The target is a DDE-type integrase/transposase/recombinase from Actinomycetes, possibly a single domain of the full protein. The binding site lies largely across its strands, with helices and loops around the edge. The binder is a 67-residue minibinder with two helices joined by a loop.

Target sequence: GKVSYIAENLLNRNFTPDKPNIAWVSDVTEFRVCGTKVYLSPIMDLYDRTILSYELSLSPNTTFTAKSLRDAMSWHAPAEGLIVHTDQGFQYQHSSWKKLIEG

Starting binder: QEEEEKSKDERIEFLINELREQRRDILEEHRPRRRGRGDGSLEEDLKEFAEEVEEKFEELLELFFGQ

Predicted complex (target, then binder):
Amino acid sequence: GKVSYIAENLLNRNFTPDKPNIAWVSDVTEFRVCGTKVYLSPIMDLYDRTILSYELSLSPNTTFTAKSLRDAMSWHAPAEGLIVHTDQGFQYQHSSWKKLIEG
Amino acid sequence: QEEEEKSKDERIEFLINELREQRRDILEEHRPRRRGRGDGSLEEDLKEFAEEVEEKFEELLELFFGQ
């Protein structure tokens, strides 16, 4: 697939950040309740695998991943050097994640 | 019959909102498995969290709409 080289290093290597709020990952998954699909977008800190935030939606084409990320950033106030990897293969540094939140 | 389908969707949305309001409790109850041979995949850790959310969803479904 089309996965950034930085994302491959984060996912398949022994990279473990030395502090929280260095690298976060997000992955959209789904499950069924009463025959209805529900989508889940968690944000996980790679330092200790803590789930920092999540969002739920019935629609996979909403901006709910951006909402989950915005909530995590609001609650944890990460530094400018934060790297965020999504299941779309994007990696964001400080300036790049503002585009995801706005839009 | 259409009202019954709308009622099901509305109940699911209600439970989604409940899970949002319980987000702090759910996140606090989730325990990351950092200790041990830490070669576990990110995918497995994310699946474990998704299963916990699904179980909580089913508990709320039974609480609010069971019986």

Nothing here is measured: all structures and outcomes are computed predictions. Each design is built on, and compared with, the best so far, called the baseline. Edited residues are always the binder's, and the residues they touch are the target's.

## Design 1

The edits are valine in place of Arg34, alanine in place of Leu42 and histidine in place of Asp45. Arg34 grazes the target's Asp48, Leu42 rests on Leu46 and Arg49, and Asp45 forms a salt bridge with Arg49.

Predicted binding is essentially unchanged, so the baseline stays. Val34 and Ala42 make little contact, while His45 lies against Met44 and hydrogen-bonds to Arg49, perhaps compensating for the lost bridge.

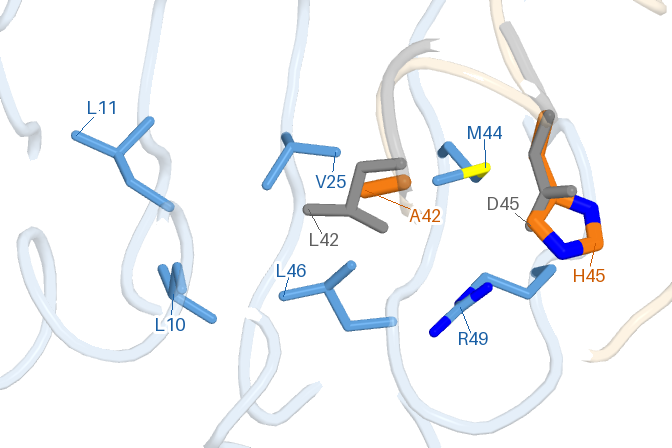
Alanine in place of Leu42 and histidine in place of Asp45 near the target's Met44, Leu46 and Arg49, with old side chains gray, new ones orange and target residues blue. Only one of the repeated predictions is pictured each time, with dashes for its possible hydrogen bonds; the description keeps to bonds found in a majority of the models.

## Design 2

This design has valine in place of both Ile26 and Arg34, and leucine in place of Asp45. The old residues meet the target's Tyr54, Asp48 and Arg49, respectively.

It performs on a par with the baseline in silico and is set aside. Val26 still reaches Tyr54, and Leu45 lies against Met44 and Arg49. The salt bridge at 45 appears dispensable.

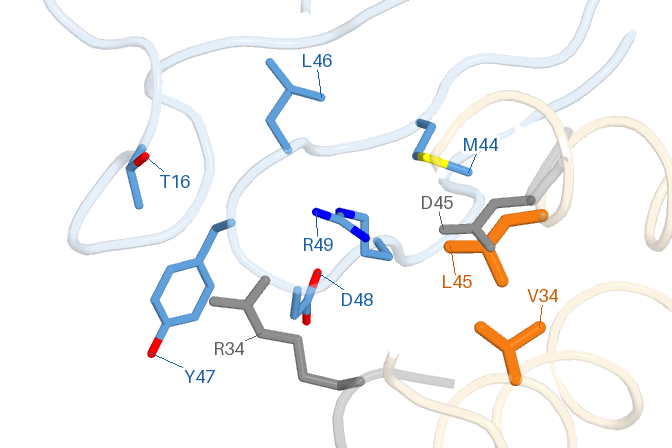
Leucine in place of Asp45 and valine in place of Arg34, near the target's Met44, Asp48 and Arg49.

## Design 3

Leucine goes in place of Arg20, glutamine in place of Arg23 and isoleucine in place of Val53. The first-helix arginines form salt bridges with the target's Glu55 and Asp71, respectively. Val53, on the second helix, touches Phe31 and Leu40.

The modelled interface improves, and this design becomes the baseline. Both bridges go, but Leu20 lies against Tyr54 and Glu55, and Gln23 preserves a hydrogen bond to Tyr54's backbone. Ile53, one carbon larger, additionally reaches Tyr54 and Leu56. Fuller nonpolar packing may explain the gain, though no edit is tested alone.

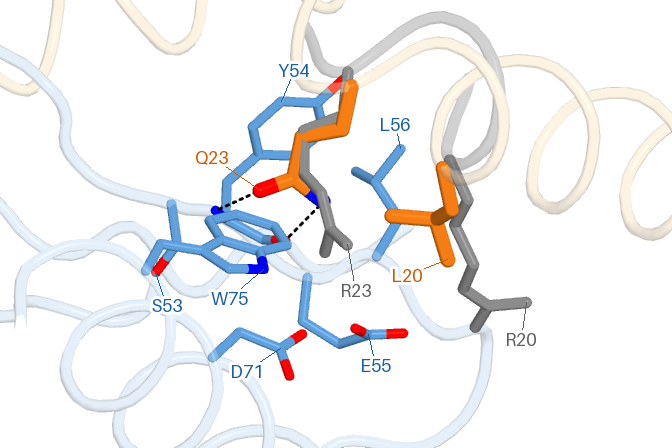
Glutamine in place of Arg23 and leucine in place of Arg20, near the target's Tyr54, Glu55 and Asp71.

## Design 4

The second helix receives alanine in place of Leu42, arginine in place of Glu43 and methionine in place of Phe57. Leu42 touches the target's Val25, Leu46 and Arg49, Glu43 has no lasting partner, and Phe57 covers Phe31, Val33 and Val38.

This design outperforms the baseline in silico and replaces it. Arg43 forms salt bridges with Glu8 and Asp27 and a backbone hydrogen bond with Leu11. Ala42 keeps only Arg49, and Met57 keeps both valines. A positive charge plausibly suits the two acids, but the credit belongs to all three edits together.

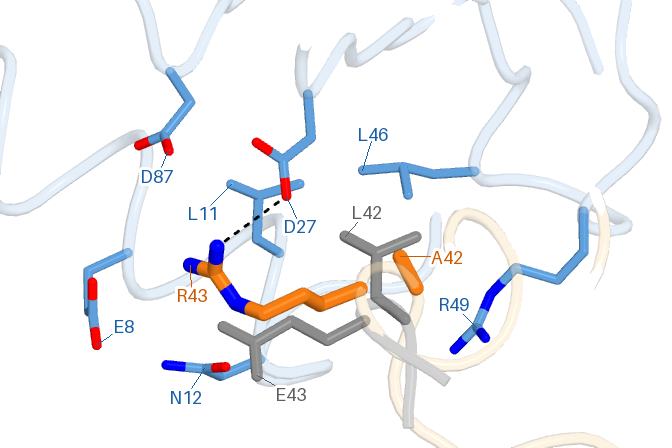
Alanine in place of Leu42 and arginine in place of Glu43, near the target's Glu8, Leu11, Asp27 and Arg49.

## Design 5

Next come arginine in place of Gln23, proline in place of Gly38 and lysine in place of Glu54. Gln23 touches the target's Tyr54 and Trp75, Gly38 has no steady partner, and Glu54 leans on Phe31.

By the model, binding is about as likely as before, and the baseline holds. Arg23 bridges to Glu55 and Asp71, Pro38 hydrogen-bonds through its backbone to Asn14, and Lys54 still meets Phe31. Exposed polar contacts compete with water, which may limit their value.

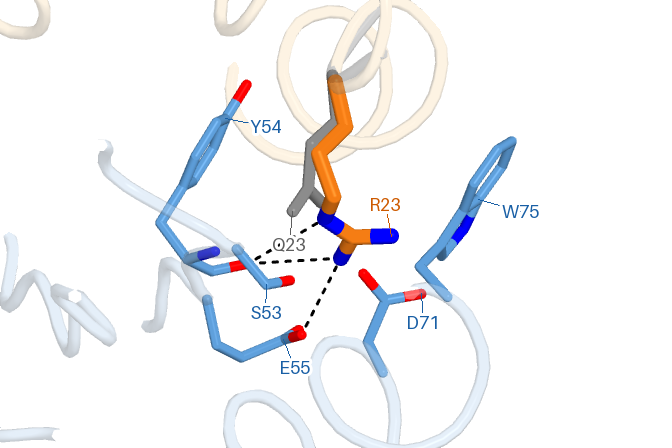
Arginine in place of Gln23, near the target's Tyr54, Glu55 and Asp71.

## Design 6

The edits are lysine in place of Arg43, alanine in place of Leu46 and glutamine in place of Glu54. Arg43 pairs with the target's Glu8 and Asp27, Leu46 sits on Asp27, Pro42 and Met44, and Glu54 touches Phe31.

Predicted binding is far weaker, and the design is dropped. The model cannot place the binder reliably, leaving no contacts to interpret. Lysine keeps the charge at 43, so the cavity that alanine could leave at 46 is a natural suspect.

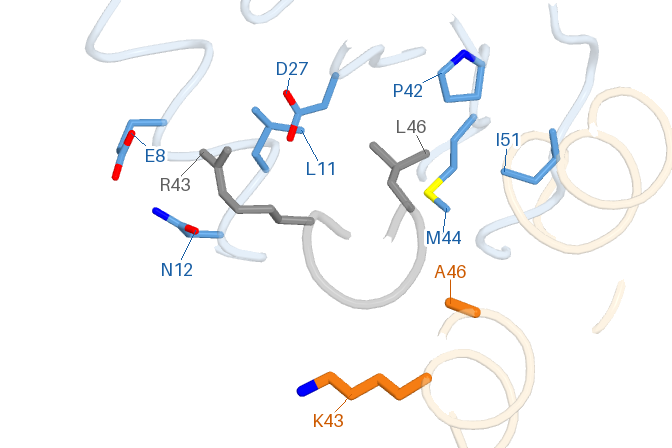
Alanine in place of Leu46 and lysine in place of Arg43, laid onto the baseline pose near the target's Glu8, Asp27, Pro42 and Met44.

## Design 7

The first helix takes serine in place of both Glu13 and Arg24, and valine in place of Ile26. These residues touch the target's Leu58, Trp75 and, lightly, Tyr54, respectively.

The modelled interface holds level, so the baseline remains. Ser13 only brushes Leu58, Ser24 loses Trp75, and Val26 rests on Tyr54. The surrendered contacts seem peripheral.

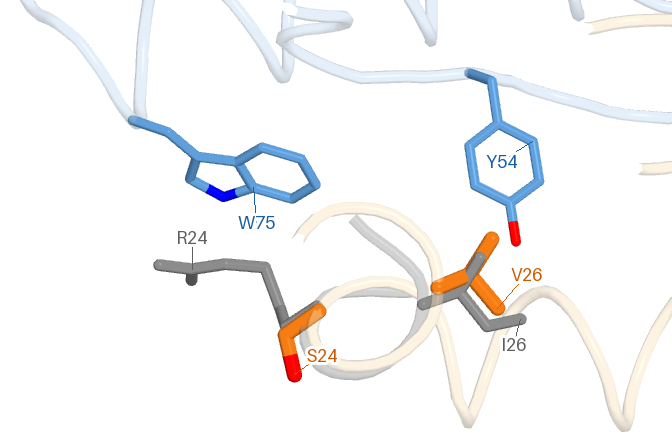
Valine in place of Ile26 and serine in place of Arg24, near the target's Tyr54 and Trp75.

## Design 8

This design carries valine in place of Ile16, alanine in place of Gln23 and tyrosine in place of Pro32. Ile16 contacts the target's Val38, Leu56, Ser57 and Leu58, Gln23 hydrogen-bonds to Tyr54's backbone, and Pro32 touches Arg49.

Predicted binding hardly moves, and the edits are not kept. Val16 retains only Leu56, Ala23 touches Tyr54 without the hydrogen bond, and Tyr32 finds no steady partner. The contacts do not explain this tolerance, but that bond appears optional.

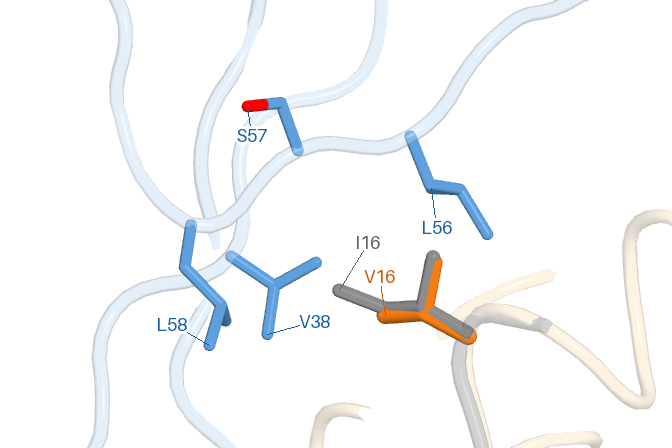
Valine in place of Ile16, near the target's Val38, Leu56, Ser57 and Leu58.

## Design 9

Leucine goes in place of Asp9, and tryptophan in place of both Glu13 and Ser41. Asp9 grazes the target's Thr36 and Leu58, Glu13 rests on Leu58, and Ser41 touches Asn12 and makes a backbone hydrogen bond to Arg49.

The modelled interface deteriorates sharply, so the baseline stands. Trp13 takes over Val38, Leu56 and Ser57, which the binder's Ile16 loses. Trp41 gives up the bond and meets Arg13, while Leu9 makes only light contact. The large rings may displace useful packing.

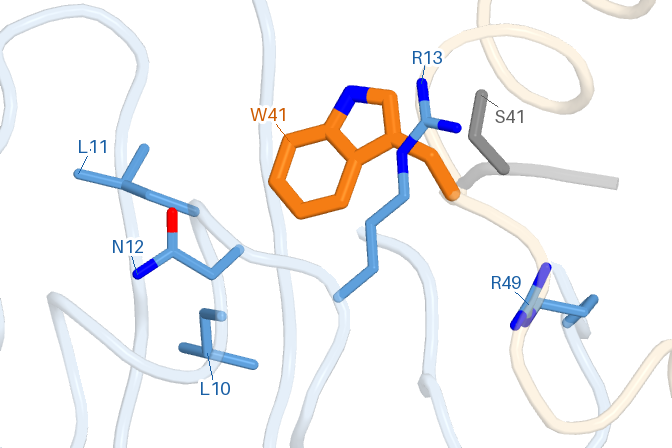
Tryptophan in place of Ser41, near the target's Asn12, Arg13 and Arg49.

## Design 10

Here the edits are tyrosine in place of Glu13, phenylalanine in place of Leu27 and glutamate in place of Ala50. Glu13 touches the target's Leu58, Leu27 lies on Ile51 and Tyr54, and Ala50 skims Thr29, Phe31 and Leu40.

By the model, this design is much less likely to bind, and it is discarded. Tyr13 keeps Leu58, but Phe27 loses Ile51, and the binder's Leu19 loses its backbone bond to Tyr54. Glu50 brings a negative charge close to Asp27, so repulsion may contribute.

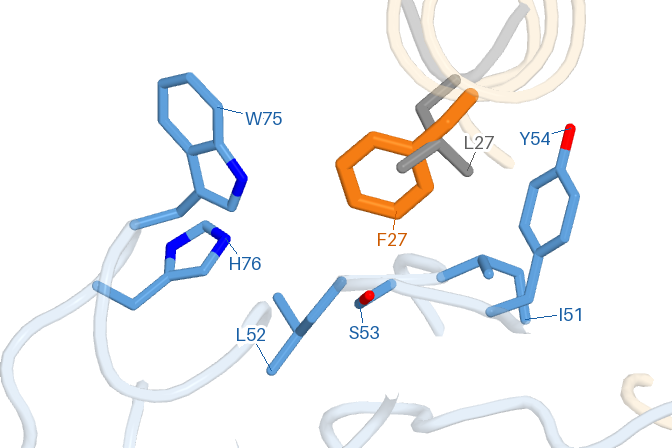
Phenylalanine in place of Leu27, near the target's Ile51 and Tyr54.

## Design 11

Serine goes in place of Asp9, asparagine in place of Arg43 and glycine in place of Asp45. Asp9 lightly touches the target's Thr36 and Leu58, Arg43 bridges to Glu8 and Asp27, and Asp45 bridges to Arg49.

The design matches the baseline in silico without replacing it. All three new residues make only faint contact, and those bridges vanish. Arg43's charge pairing therefore looks nonessential, which cautions against crediting it for the gain in design 4.

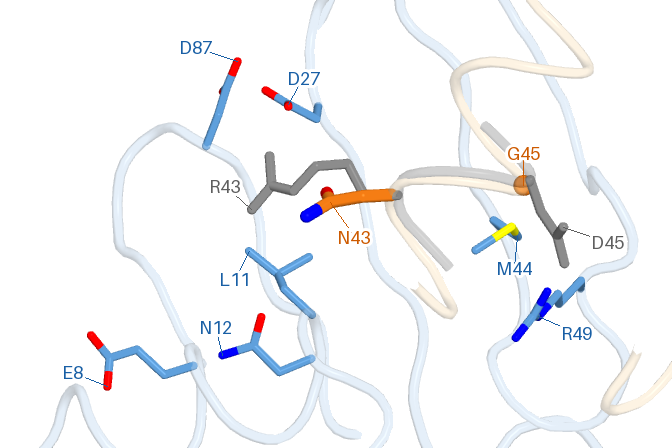
Asparagine in place of Arg43 and glycine in place of Asp45, near the target's Glu8, Asp27 and Arg49.

## Design 12

This design has glutamate in place of Asp9, tyrosine in place of Phe49 and glutamine in place of Leu61. Phe49 nestles among the target's Leu40, Pro42, Ile51 and Tyr54. Asp9 grazes Thr36 and Leu58, and Leu61 grazes Val33 and Cys34.

It underperforms heavily in silico and is dropped. No dependable binding arrangement emerges. Tyrosine's hydroxyl may fit poorly in that nonpolar pocket, although the other edits could contribute.

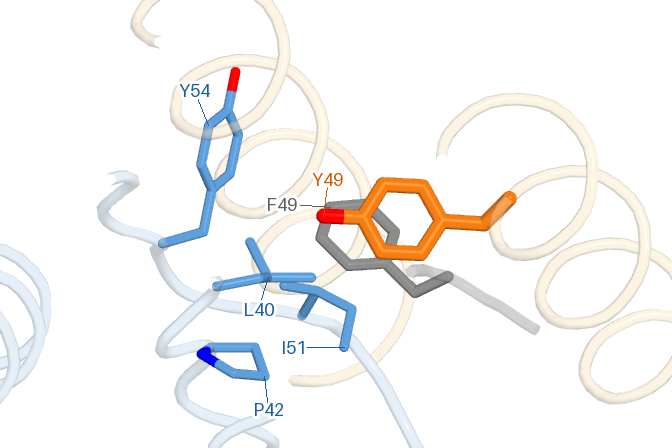
Tyrosine in place of Phe49, laid onto the baseline pose near the target's Leu40, Pro42, Ile51 and Tyr54.

## Design 13

The edits are asparagine in place of Gln23, tryptophan in place of Gly38 and lysine in place of Ala42. Gln23 meets the target's Tyr54 and Trp75, Gly38 has no regular contact, and Ala42 touches Arg49.

Predicted binding is weaker, so the baseline is retained. Asn23 keeps only its packing on Tyr54, Trp38 reaches Leu46, and Lys42 meets Val25. The binder's Gly40 and Ser41 both lose backbone bonds to Arg49, suggesting that the added bulk disturbs the loop.

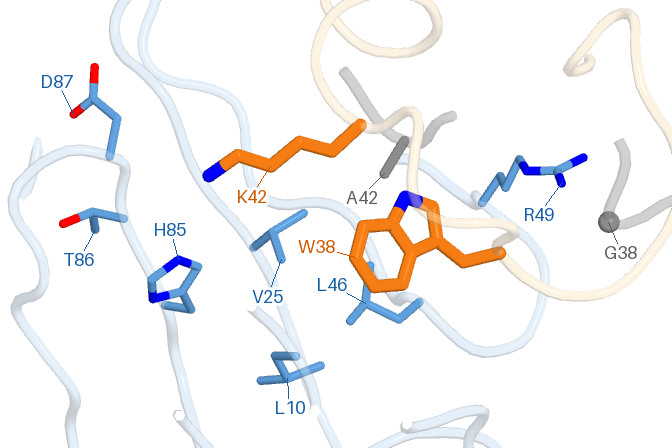
Lysine in place of Ala42 and tryptophan in place of Gly38, near the target's Val25, Leu46 and Arg49.

## Design 14

Asparagine goes in place of Leu20, lysine in place of Gln23 and valine in place of Phe49. Leu20 touches the target's Tyr54 and Glu55, Gln23 touches Tyr54 and Trp75, and Phe49 fills the pocket of Leu40, Pro42, Ile51 and Tyr54.

The modelled interface deteriorates, and the edits are left behind. Asn20 hydrogen-bonds to Glu55 and Leu56's backbone. Lys23 bridges to Glu55 and Asp71 but approaches the positive Lys67. Val49 reaches only Ile51, and the polar gains probably cannot offset an underfilled pocket.

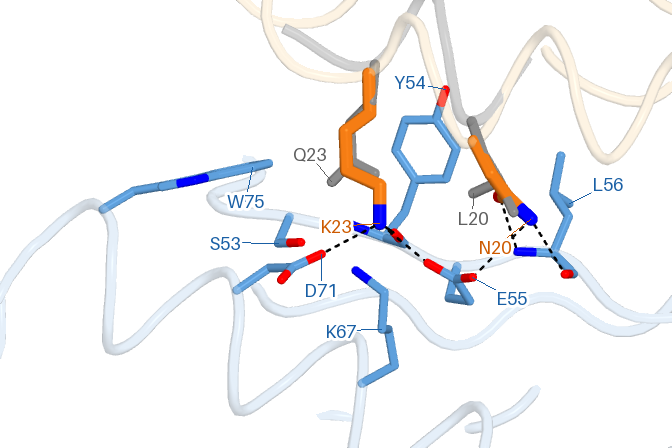
Lysine in place of Gln23 and asparagine in place of Leu20, near the target's Glu55, Leu56, Lys67 and Asp71.

## Design 15

Now leucine goes in place of Ile16, tyrosine in place of Gly40 and valine in place of Phe49. Ile16 spans the target's Val38 and Leu56 through Leu58, Gly40's backbone bonds to Arg49, and Phe49 occupies its pocket beside Tyr54.

Binding is far less likely by the model, and the baseline stays. Tyr40 preserves the bond, but Val49 again touches only Ile51. Leu16 meets Val33, Thr36 and Leu58, and the binder's Leu19 loses Tyr54 and Leu56. Both helices seem less well seated.

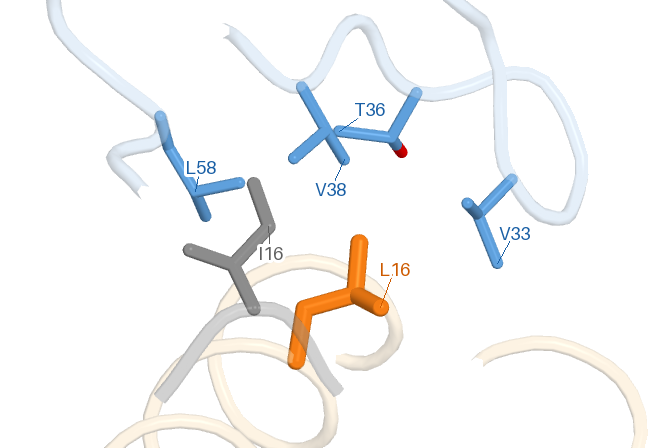
Leucine in place of Ile16, with the old binder laid onto the new pose, near the target's Val33, Thr36, Val38 and Leu58.

## Design 16

This design uses valine in place of Glu13, tyrosine in place of Leu46 and threonine in place of Ile53. Glu13 touches the target's Leu58; Leu46 touches Asp27, Pro42 and Met44; and Ile53 touches Phe31, Tyr54 and Leu56.

Predicted binding weakens greatly, and the design is set aside. Val13 keeps Leu58, and Tyr46 adds Leu11 and a hydrogen bond to Asp27's backbone. However, the binder shifts position, Thr53 loses Tyr54, and the binder's Ile16 loses Leu56. Extra bulk at 46 or polarity at 53 may spoil the fit.

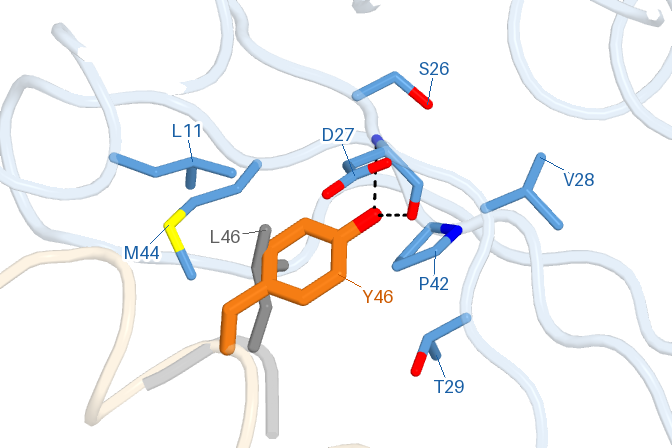
Tyrosine in place of Leu46, near the target's Leu11, Asp27, Pro42 and Met44.

## Design 17

The edits are lysine in place of Ser41, tyrosine in place of Arg43 and alanine in place of Glu58. Ser41 meets the target's Asn12 and Arg49; Arg43 engages Glu8, Leu11 and Asp27; and Glu58 brushes Arg32 and Val33.

In silico, it falls far below the baseline and is discarded. The model finds no trustworthy placement. Since asparagine is tolerated at 43, crowding or lysine's charge near the target's arginines seems likelier than lost salt bridges alone.

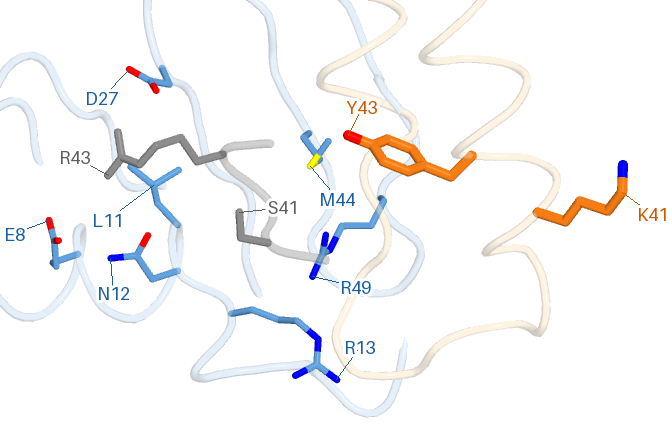
Tyrosine in place of Arg43 and lysine in place of Ser41, laid onto the baseline pose near the target's Glu8, Asn12, Asp27 and Arg49.

## Design 18

The second helix gets proline in place of Ile53, lysine in place of Met57 and valine in place of Leu61. Ile53 lies on the target's Phe31, Tyr54 and Leu56, Met57 covers Val33 and Val38, and Leu61 skims Val33 and Cys34.

The modelled interface deteriorates severely, and the baseline is kept. The binder's placement becomes uncertain. Proline tends to break helices and lysine puts a charge on a nonpolar patch, so either could be responsible.

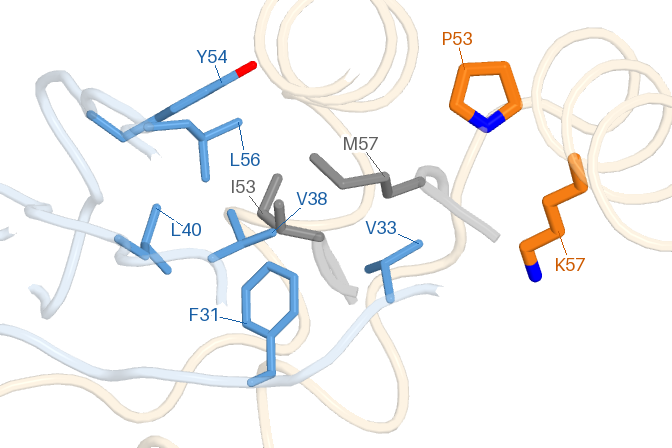
Lysine in place of Met57 and proline in place of Ile53, laid onto the baseline pose near the target's Phe31, Val33, Val38 and Tyr54.

## What the predictions favor

Design 4 is the best overall, with a confidently modelled interface and stronger predicted binding than the start. It carries Leu20, Gln23 and Ile53 from design 3, plus Ala42, Arg43 and Met57.

Final binder: QEEEEKSKDERIEFLINELLEQQRDILEEHRPRRRGRGDGSAREDLKEFAEEIEEKMEELLELFFGQ

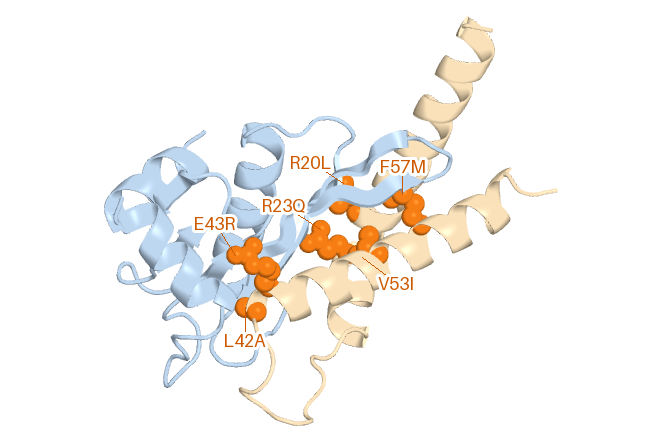
The final complex, with the target pale blue, the binder pale orange and side chains that differ from the start as orange spheres.

Because edits always come in groups, preferences at single positions are inferences. The predictions favor well-fitted nonpolar side chains along the binder's second helix: leucine at 46 against the target's Pro42 and Met44, phenylalanine at 49 among Leu40, Pro42, Ile51 and Tyr54, isoleucine at 53 against Phe31, Tyr54 and Leu56, and methionine at 57 over Val33 and Val38. Every design that alters 46 or 49 fares worse in the model.

On the first helix, they favor isoleucine or valine at 16 and leucines at 19, 20 and 27, covering the target from Ile51 to Leu58. Small residues at binder positions 40 to 42 appear to help preserve backbone bonds to the target's Arg49. Salt bridges seem secondary: arginine at 43 suits the target's Glu8 and Asp27 but can be replaced, and positions 23 and 45 accept several chemistries.

The predictions discourage aromatic rings at binder position 13, large residues at 41, an acid at 50 near the target's Asp27, and polar, charged or helix-breaking residues at 53 and 57.